Side-chain swaps in an antibody Fv modelled against an Acinetobacter ribosome silencing factor

The target is ribosome silencing factor from Acinetobacter.

Target sequence (residues cited without a prefix): MQAITKKQLLELVNAEVDKLIEDDETLVISDVKQEGHIFVFYADDLLNNPERIILAQEIIEKVEPLFRGKYILID

Starting Fv (heavy chain H: and light chain L:, each numbered sequentially): VH: QVQLVQSGAEVKKPGASVKVSCKVSGYSLSRFLPHWVRQAPGKGLEWMGGFGIDDGEPIYAQKFQGRVTMTEDTSTDTAYMELSSLRSEDTAVYYCATELSNPFIRSDTDPWGRGTLVTVSS VL: QSALTQPPSASGSPGQSVTISCTGTSSDVGVLKGVSWYQQHPGKAPKLMIYEDFRRPSGVPDRFSGSKSGNTASLTVSGLQAEDEADYYCSSKLDDSGARVFGTGTKVTVL

In silico complex, binder last:
């Protein structure tokens, strides 16, 4: 596993998110924590927007496996 | 907006069962994991059970194991909680609440139903 | 099974800060997980104020803050206002299964 900072990981994660969302969609992963070998992500402003909740779930199902087991957060 | 619409108040006798419903409006129930929480008059919140994030199977608080059944009907987007062998101490407001079903993202979602009063009296 | 322990009451004057503790028992070995705080006004459903230990949902004022150390979580309400007078409950996951437990509740009074 490679050591990574939260800032570095979020940059990589949001780059992958940006590849998957449409031009008229927005989704920004604002924080991350590591639980064992998987990552748990946080995004703001999901509460009042059903399309964003669905989008966030669909995108993160595709993105998390790209990082699982490859990095260890040091901060 | 996610809205949780619960069934109406019920009056039951000791030994009966009650089945409370919670309809998710605005979204598919499959995107959420329902939880059931009750509150007796003048008392605190008590978690009764919910659904496991990994397998979608019900998980019951030990206190209610054997008396509670939690089910879902995704065709109507409705979750159910059934409590059997009712006693007077089961008199409470029963709330449904939800969280996202995806294990890799956490939500600031805060949908609770308004509660269903269940009164158990002789 | 166990409730998390909270003080039964706390009070403060307008503009002051109030801190509410939420403590697991020694039988709940390990760290509190995914702590949430709920505000409940009389006759209303609980409202989420803090989730995942310290995170504020959109629309919750930043004068509400959460923290956690070991088996104790805290909710601090700074700049206390009249509408903050309510019951407050913490909750925590018991394990990785999704099971949860609530605290005993704290009535906050604004003097």
């Amino acid at each position: 596993m490679q050591a990574i900072t939260k800032k570095q990981l979020l940059e990589l994660v949001n780059a992958e998110v940006d590849k998957l969302i449409e031009d008229d969609e927005t989704l920004v992963i604002s924080d991350v924590k590591q639980e064992g070998h998987i990552f748990v992500f946080y995004a703001d402003d999901l509460l009042n927007n059903p399309e964003r909740i669905i989008l966030a779930q669909e995108i993160i199902e595709k993105v998390e496996p790209l990082f699982r087991g490859k990095y260890i957060l040091i901060d | 907006q996610v809205q949780l619409v619960q069934s109406g108040a019920e009056v039951k006798k000791p030994g009966a069962s009650v089945k409370v419903s919670c309809k998710v409006s605005g979204y598919s129930l499959s995107r959420f994991l329902p939880h059931w929480v009750r509150q007796a008059p003048g008392k605190g919140l008590e978690w009764m059970g919910g659904f496991g994030i990994d397998d979608g199977e019900p998980i019951y608080a030990q206190k209610f194991q054997g008396r509670v059944t939690m089910t879902e009907d995704t065709s109507t987007d409705t979750a159910y909680m059934e409590l059997s062998s009712l006693r007077s101490e089961d008199t409470a407001v029963y709330y449904c609440a939800t969280e996202l079903s995806n294990p890799f993202i956490r939500s600031d979602t805060d949908p609770w139903g308004r509660g269903t009063l269940v009164t158990v009296s002789s | 099974q166990s409730a998390l322990t909270q003080p039964p009451s706390a009070s403060g004057s307008p503009g002051q800060s109030v801190t509410i503790s939420c403590t697991g028992t020694s039988s709940d070995v390990g760290v509190l997980k995914g702590v949430s705080w709920y505000q409940q006004h009389p006759g209303k459903a609980p409202k989420l104020m803090i989730y995942e230990d310290f995170r504020r949902p959109s629309g919750v004022p930043d004068r509400f803050s959460g923290s956690k150390s070991g088996n104790t979580a805290s909710l601090t309400v700074s700049g206390l206002q009249a509408e903050d007078e309510a019951d407050y409950y913490c909750s925590s996951k018991l394990d990785d299964s999704g099971a949860r437990v609530f605290g005993t509740g704290t009535k906050v009074t604004v003097l």

All structures and outcomes here come from a structural model and have not been checked by experiment.

The first trial combines H:F104R in CDR-H3 with L:R55F in CDR-L2. H:F104 packs against I38, I60 and E64 and forms a backbone hydrogen bond with F41, while L:R55 lies on Y42 and makes a salt bridge with D31. The pair is predicted to impair binding, and the starting Fv remains the working design. No reliable pose emerges. Putting a charge against two isoleucines or removing the salt bridge could each be responsible.

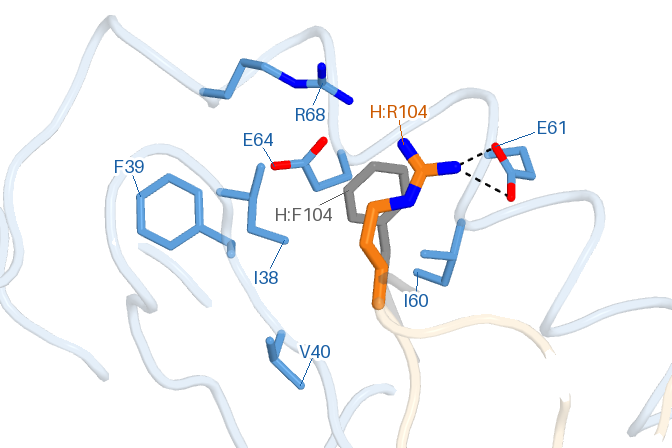
H:F104R near target I38, I60 and E64, with the old side chain gray, the new one orange and target residues blue. Here and below, any dashes link polar atoms that lie close in one sampled model; some don't hold up in repeat predictions, and the text doesn't count them.

Trial 2 makes H:G26N in CDR-H1, where the glycine has no steady contact with the target. The prediction is essentially unchanged, and the swap is not kept. The asparagine also finds no partner, and a hydrogen bond from H:D108 to the L47 backbone disappears at no evident cost.

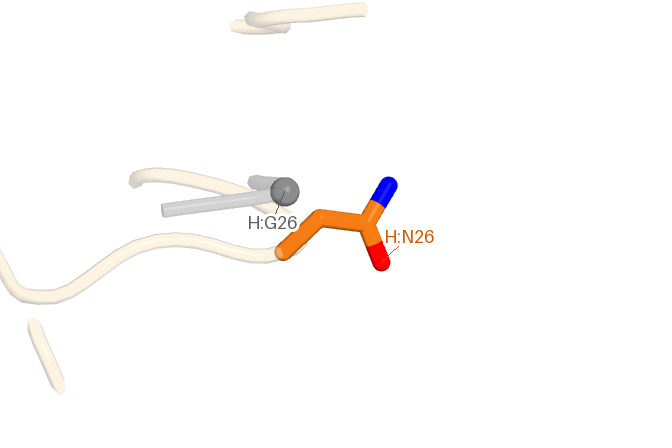
H:G26N, with no target residue close enough to be drawn.

Trial 3 pairs H:S107I and H:D108K in CDR-H3. The serine rests on L46, and the aspartate touches L47 and hydrogen-bonds to its backbone. Both swaps together are predicted to be tolerated, without gain, and are set aside. The isoleucine reaches L46 and I53, whereas the lysine only grazes L47, so a gain and a loss may cancel.

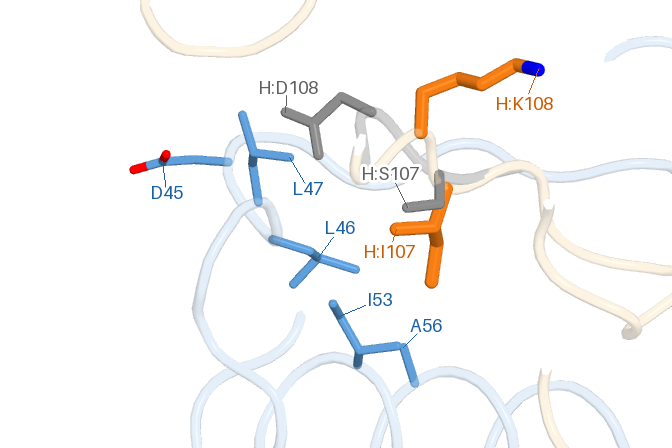
H:S107I and H:D108K beside target L46, L47 and I53.

Trial 4 introduces H:F104Y and H:R106A. The phenylalanine sits against I38, I60 and E64. The arginine, also in CDR-H3, lies across V40 and Y42 and forms a salt bridge with E35. The modelled interface improves greatly, and this variant becomes the working design. The tyrosine retains I38 and E64 and adds a hydrogen bond to R68, the alanine still touches Y42, and both keep their backbone hydrogen bonds with F41. The hydroxyl may suit the polar rim of this hydrophobic patch, and a small residue may let the loop settle against the target strand, but neither swap can be credited alone.

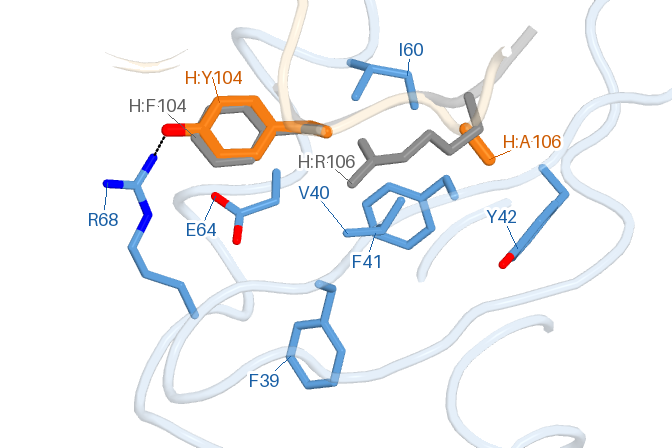
H:F104Y and H:R106A with target F41, Y42, E64 and R68.

In trial 5, H:I105H replaces a CDR-H3 residue that packs against A56, Q57 and I60 on the target helix. The variant comes out far behind in the prediction and is dropped. The model cannot place it with confidence, probably because a flat, polar ring is a poor substitute for a branched aliphatic group on this surface.

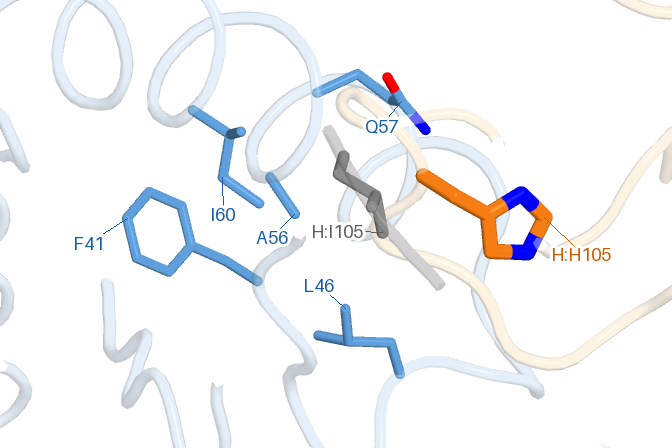
H:I105H among target A56, Q57 and I60.

Trial 6 tests H:R31K in CDR-H1. The arginine touches I54, hydrogen-bonds with Q57 and forms a salt bridge with E58. The swap is predicted to be neutral, and arginine stays. Lysine keeps the packing against I54 and Q57 without the polar bonds, which suggests that those bonds contribute little.

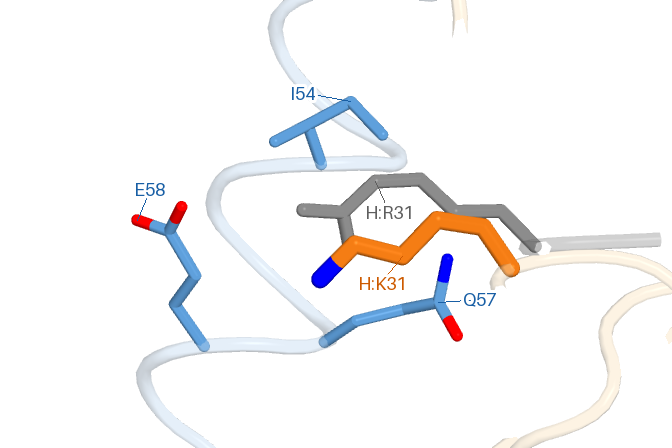
H:R31K next to target I54, Q57 and E58.

Trial 7 combines H:L100H, at a CDR-H3 position touching I53, with H:I105H at the contact with A56, Q57 and I60. The modelled interface deteriorates sharply, and neither swap is retained. There is no dependable pose. Since H:I105H does this by itself, the trial says little about histidine at H:100.

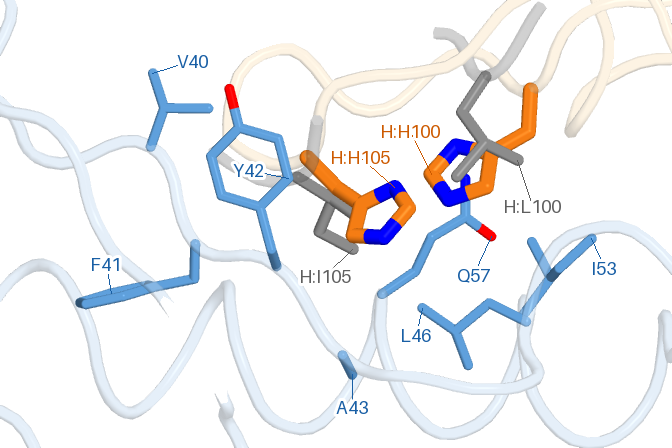
H:L100H and H:I105H near target L46, I53 and Q57.

Trial 8 makes H:D108Y, where the aspartate has no steady contact in the working design. This swap is expected to hurt and is discarded. The tyrosine packs on L47, and further contacts appear elsewhere, including H:Y104 with I60 and L:Y51 with Y42. These gains do not explain the result, and they show that added contacts need not make a better design.

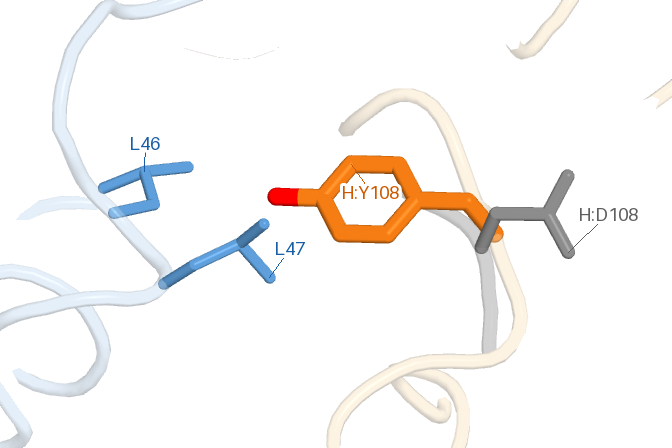
H:D108Y beside target L46 and L47.

Trial 9 is H:A106L. The alanine touches Y42 and pairs through its backbone with F41. The change is predicted to be severely damaging, so alanine remains. Leucine adds packing on V40 and a backbone hydrogen bond with A43, but neighbouring H:I105 loses Q57. Its bulk may shift the loop away from its best fit on the helix, although the contacts hardly account for so large an effect.

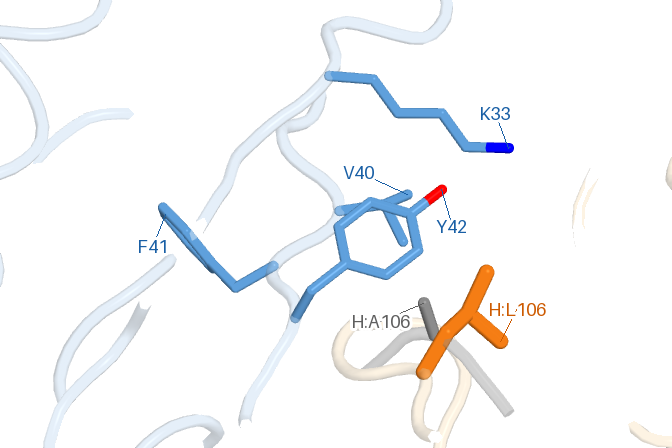
H:A106L against target V40, F41 and Y42.

Trial 10 applies L:R55H to the CDR-L2 arginine that packs on D31 and Y42 and forms a salt bridge with D31. The variant comes out ahead in the prediction and becomes the working design. Histidine keeps the Y42 contact and hydrogen-bonds to D31. A compact ring may serve both partners with less flexibility to give up than arginine, and the salt bridge appears dispensable.

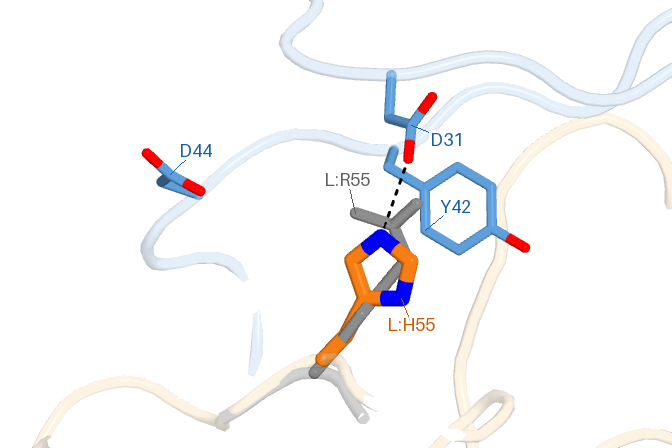
L:R55H with target D31 and Y42.

Trial 11 makes H:S101A in CDR-H3, where the serine only brushes Q57. The modelled interface holds level, and the swap is not adopted. Alanine makes the same marginal contact, so the hydroxyl seems to do little.

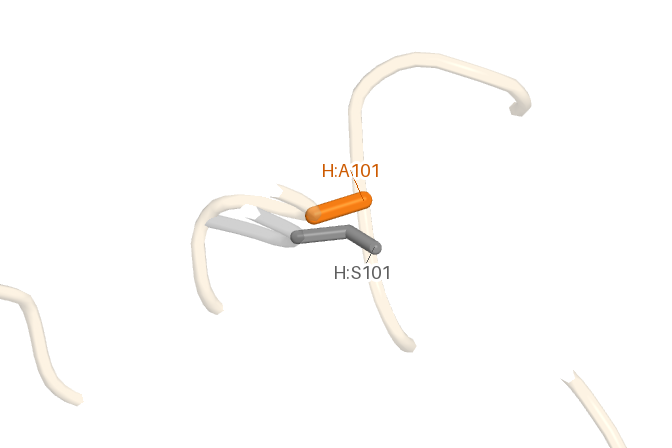
H:S101A, with no target residue near enough to be shown.

In trial 12, H:Y27K replaces a CDR-H1 ring lying on P50 and I54. It is predicted to impair binding, and tyrosine is kept. Lysine holds on to I54 but loses P50, which H:Q1 now touches. A slender, charged chain probably covers this nonpolar end of the helix less well than an aromatic ring.

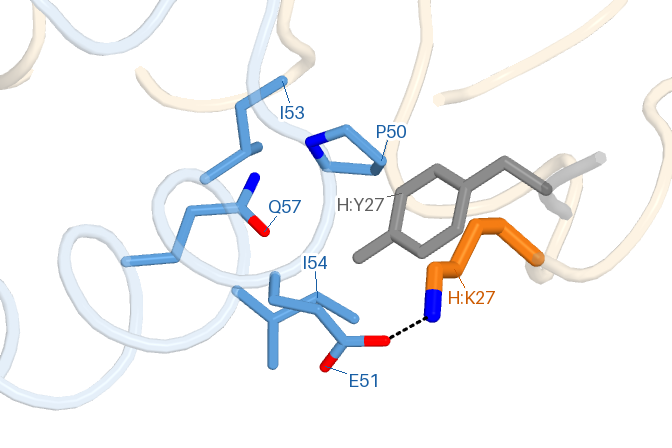
H:Y27K near target P50 and I54.

Trial 13 revisits H:R31K in the current working design, where the arginine touches I54 and hydrogen-bonds to Q57. Again the prediction barely moves, and arginine stays. This time lysine only skims Q57, further suggesting that the side chain is not a major anchor.

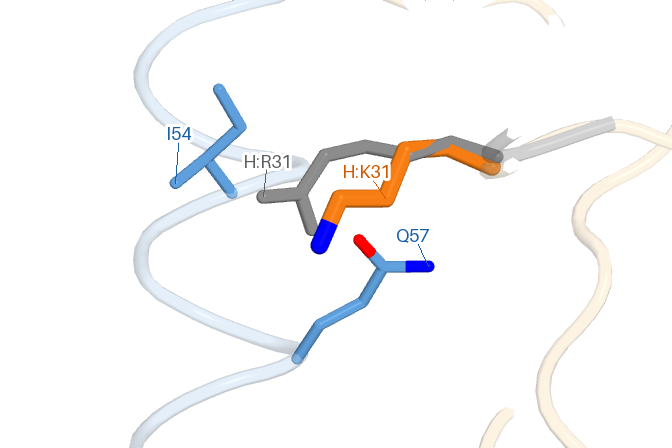
H:R31K beside target I54 and Q57.

Trial 14 makes H:L100N, replacing the leucine that rests on I53. The swap is predicted to be advantageous and joins the working design. Asparagine keeps the I53 contact and adds a hydrogen bond to Q57. H:F32 also gains contact with I53, while H:N102 loses its hydrogen bond to E61. An amide of about leucine's size likely suits a spot bordered by both a nonpolar and a polar residue.

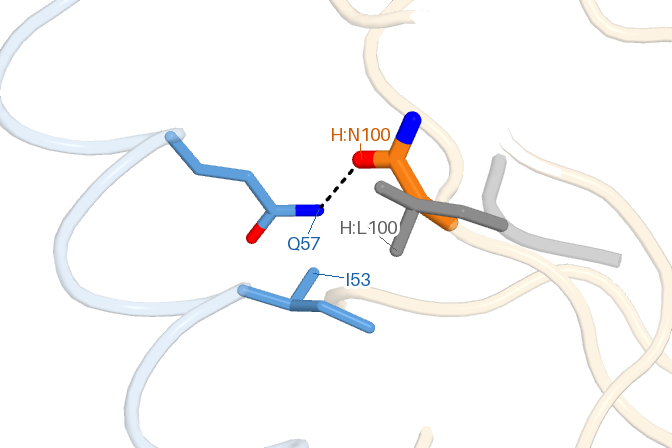
H:L100N with target I53 and Q57.

Trial 15 combines H:I105K with H:D110L in CDR-H3. The isoleucine packs on A56, Q57 and I60, and the aspartate hydrogen-bonds to the backbone of N48. The pair falls far behind in the prediction and is rejected. No convincing pose is found. A charge on the hydrophobic face of the helix is a plausible cause, but leucine also cannot make the aspartate's hydrogen bond, and the effects are not separated.

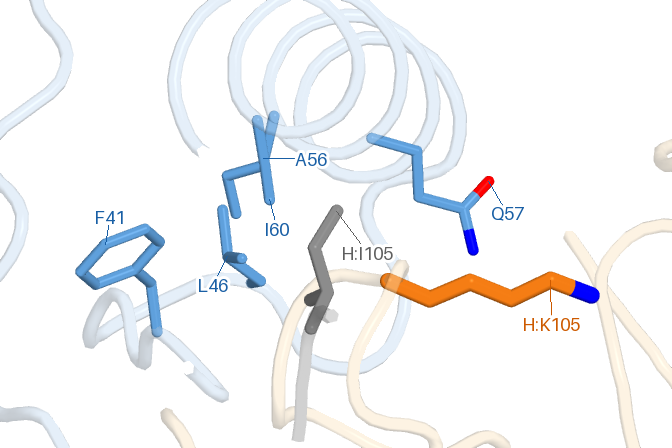
H:I105K near target A56, Q57 and I60.

Trial 16 tests L:Y51K at a framework position that packs against L47. It is expected to hurt badly, and the working design stands. The model gives no trustworthy placement for the variant. The ring may be needed to cover L47, to support the neighbouring binder loops, or both.

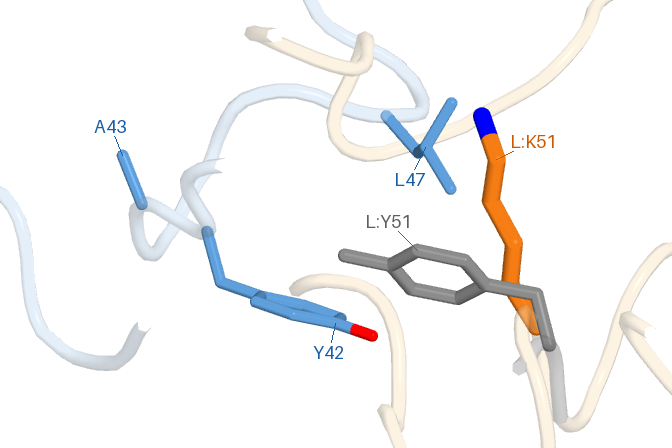
L:Y51K laid onto the earlier design's pose, with target Y42, A43 and L47.

Trial 17 makes H:I105D at the contact with A56, Q57 and I60. The modelled interface deteriorates markedly, and isoleucine is retained. The pose is again uncertain. A short, charged carboxylate would be costly to bury here, in keeping with the poor predictions for the histidine and lysine variants.

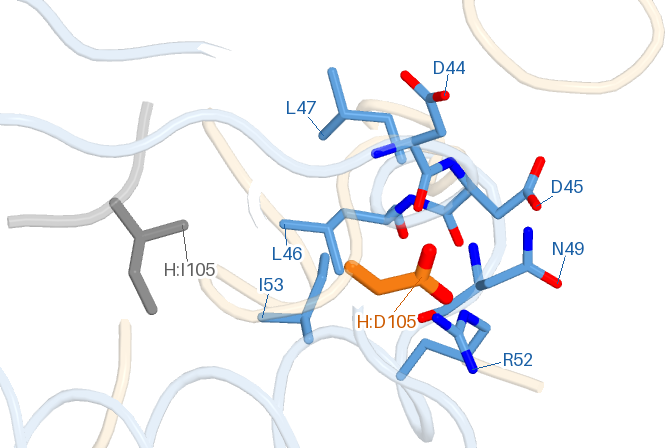
H:I105D laid onto the earlier design's pose, with target D45, L46, L47 and I53.

The best design overall is the one from trial 14, carrying H:L100N, H:F104Y, H:R106A and L:R55H. It has a confidently modelled interface and comes out far ahead of the starting Fv in the prediction.

Final sequence: VH: QVQLVQSGAEVKKPGASVKVSCKVSGYSLSRFLPHWVRQAPGKGLEWMGGFGIDDGEPIYAQKFQGRVTMTEDTSTDTAYMELSSLRSEDTAVYYCATENSNPYIASDTDPWGRGTLVTVSS VL: QSALTQPPSASGSPGQSVTISCTGTSSDVGVLKGVSWYQQHPGKAPKLMIYEDFHRPSGVPDRFSGSKSGNTASLTVSGLQAEDEADYYCSSKLDDSGARVFGTGTKVTVL

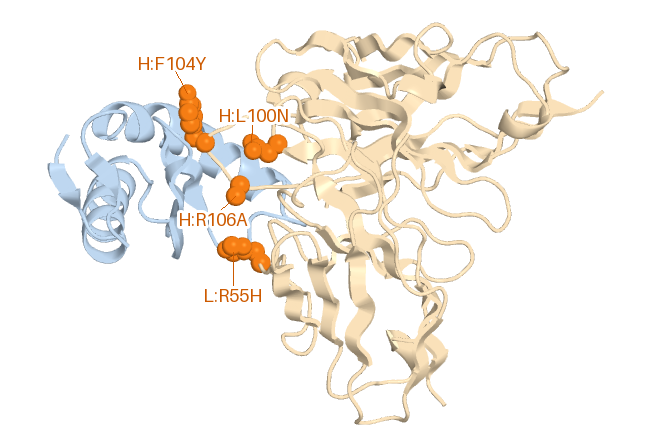
The final complex, with the target pale blue, the binder pale orange and the side chains that differ from the start as orange spheres.

Against this target, the predictions favor a CDR-H3 that pairs its backbone with F41 while packing against the adjacent helix. They favor a branched hydrophobic residue at H:105 for A56 and I60, tyrosine at H:104 reaching I38, E64 and R68 together with alanine at H:106, and an amide at H:100 between I53 and Q57. Around this core, aromatic rings are preferred at H:27 for P50 and I54 and at L:51 for L47. Histidine is preferred to arginine at L:55 beside Y42, although its hydrogen bond to D31 does not persist in the final model. L:E52, L:S58 and H:D110 supply polar contacts to K33, D45 and N48, respectively, but none is tested alone. H:26, H:31 and H:101 tolerate the swaps tried.

The predictions disfavor polar or charged residues at H:105, lysine in place of either H:Y27 or L:Y51, leucine at H:106 and tyrosine at H:108. Salt bridges to E35, E58 and D31 appear less important than a close fit on the target's strand and helix.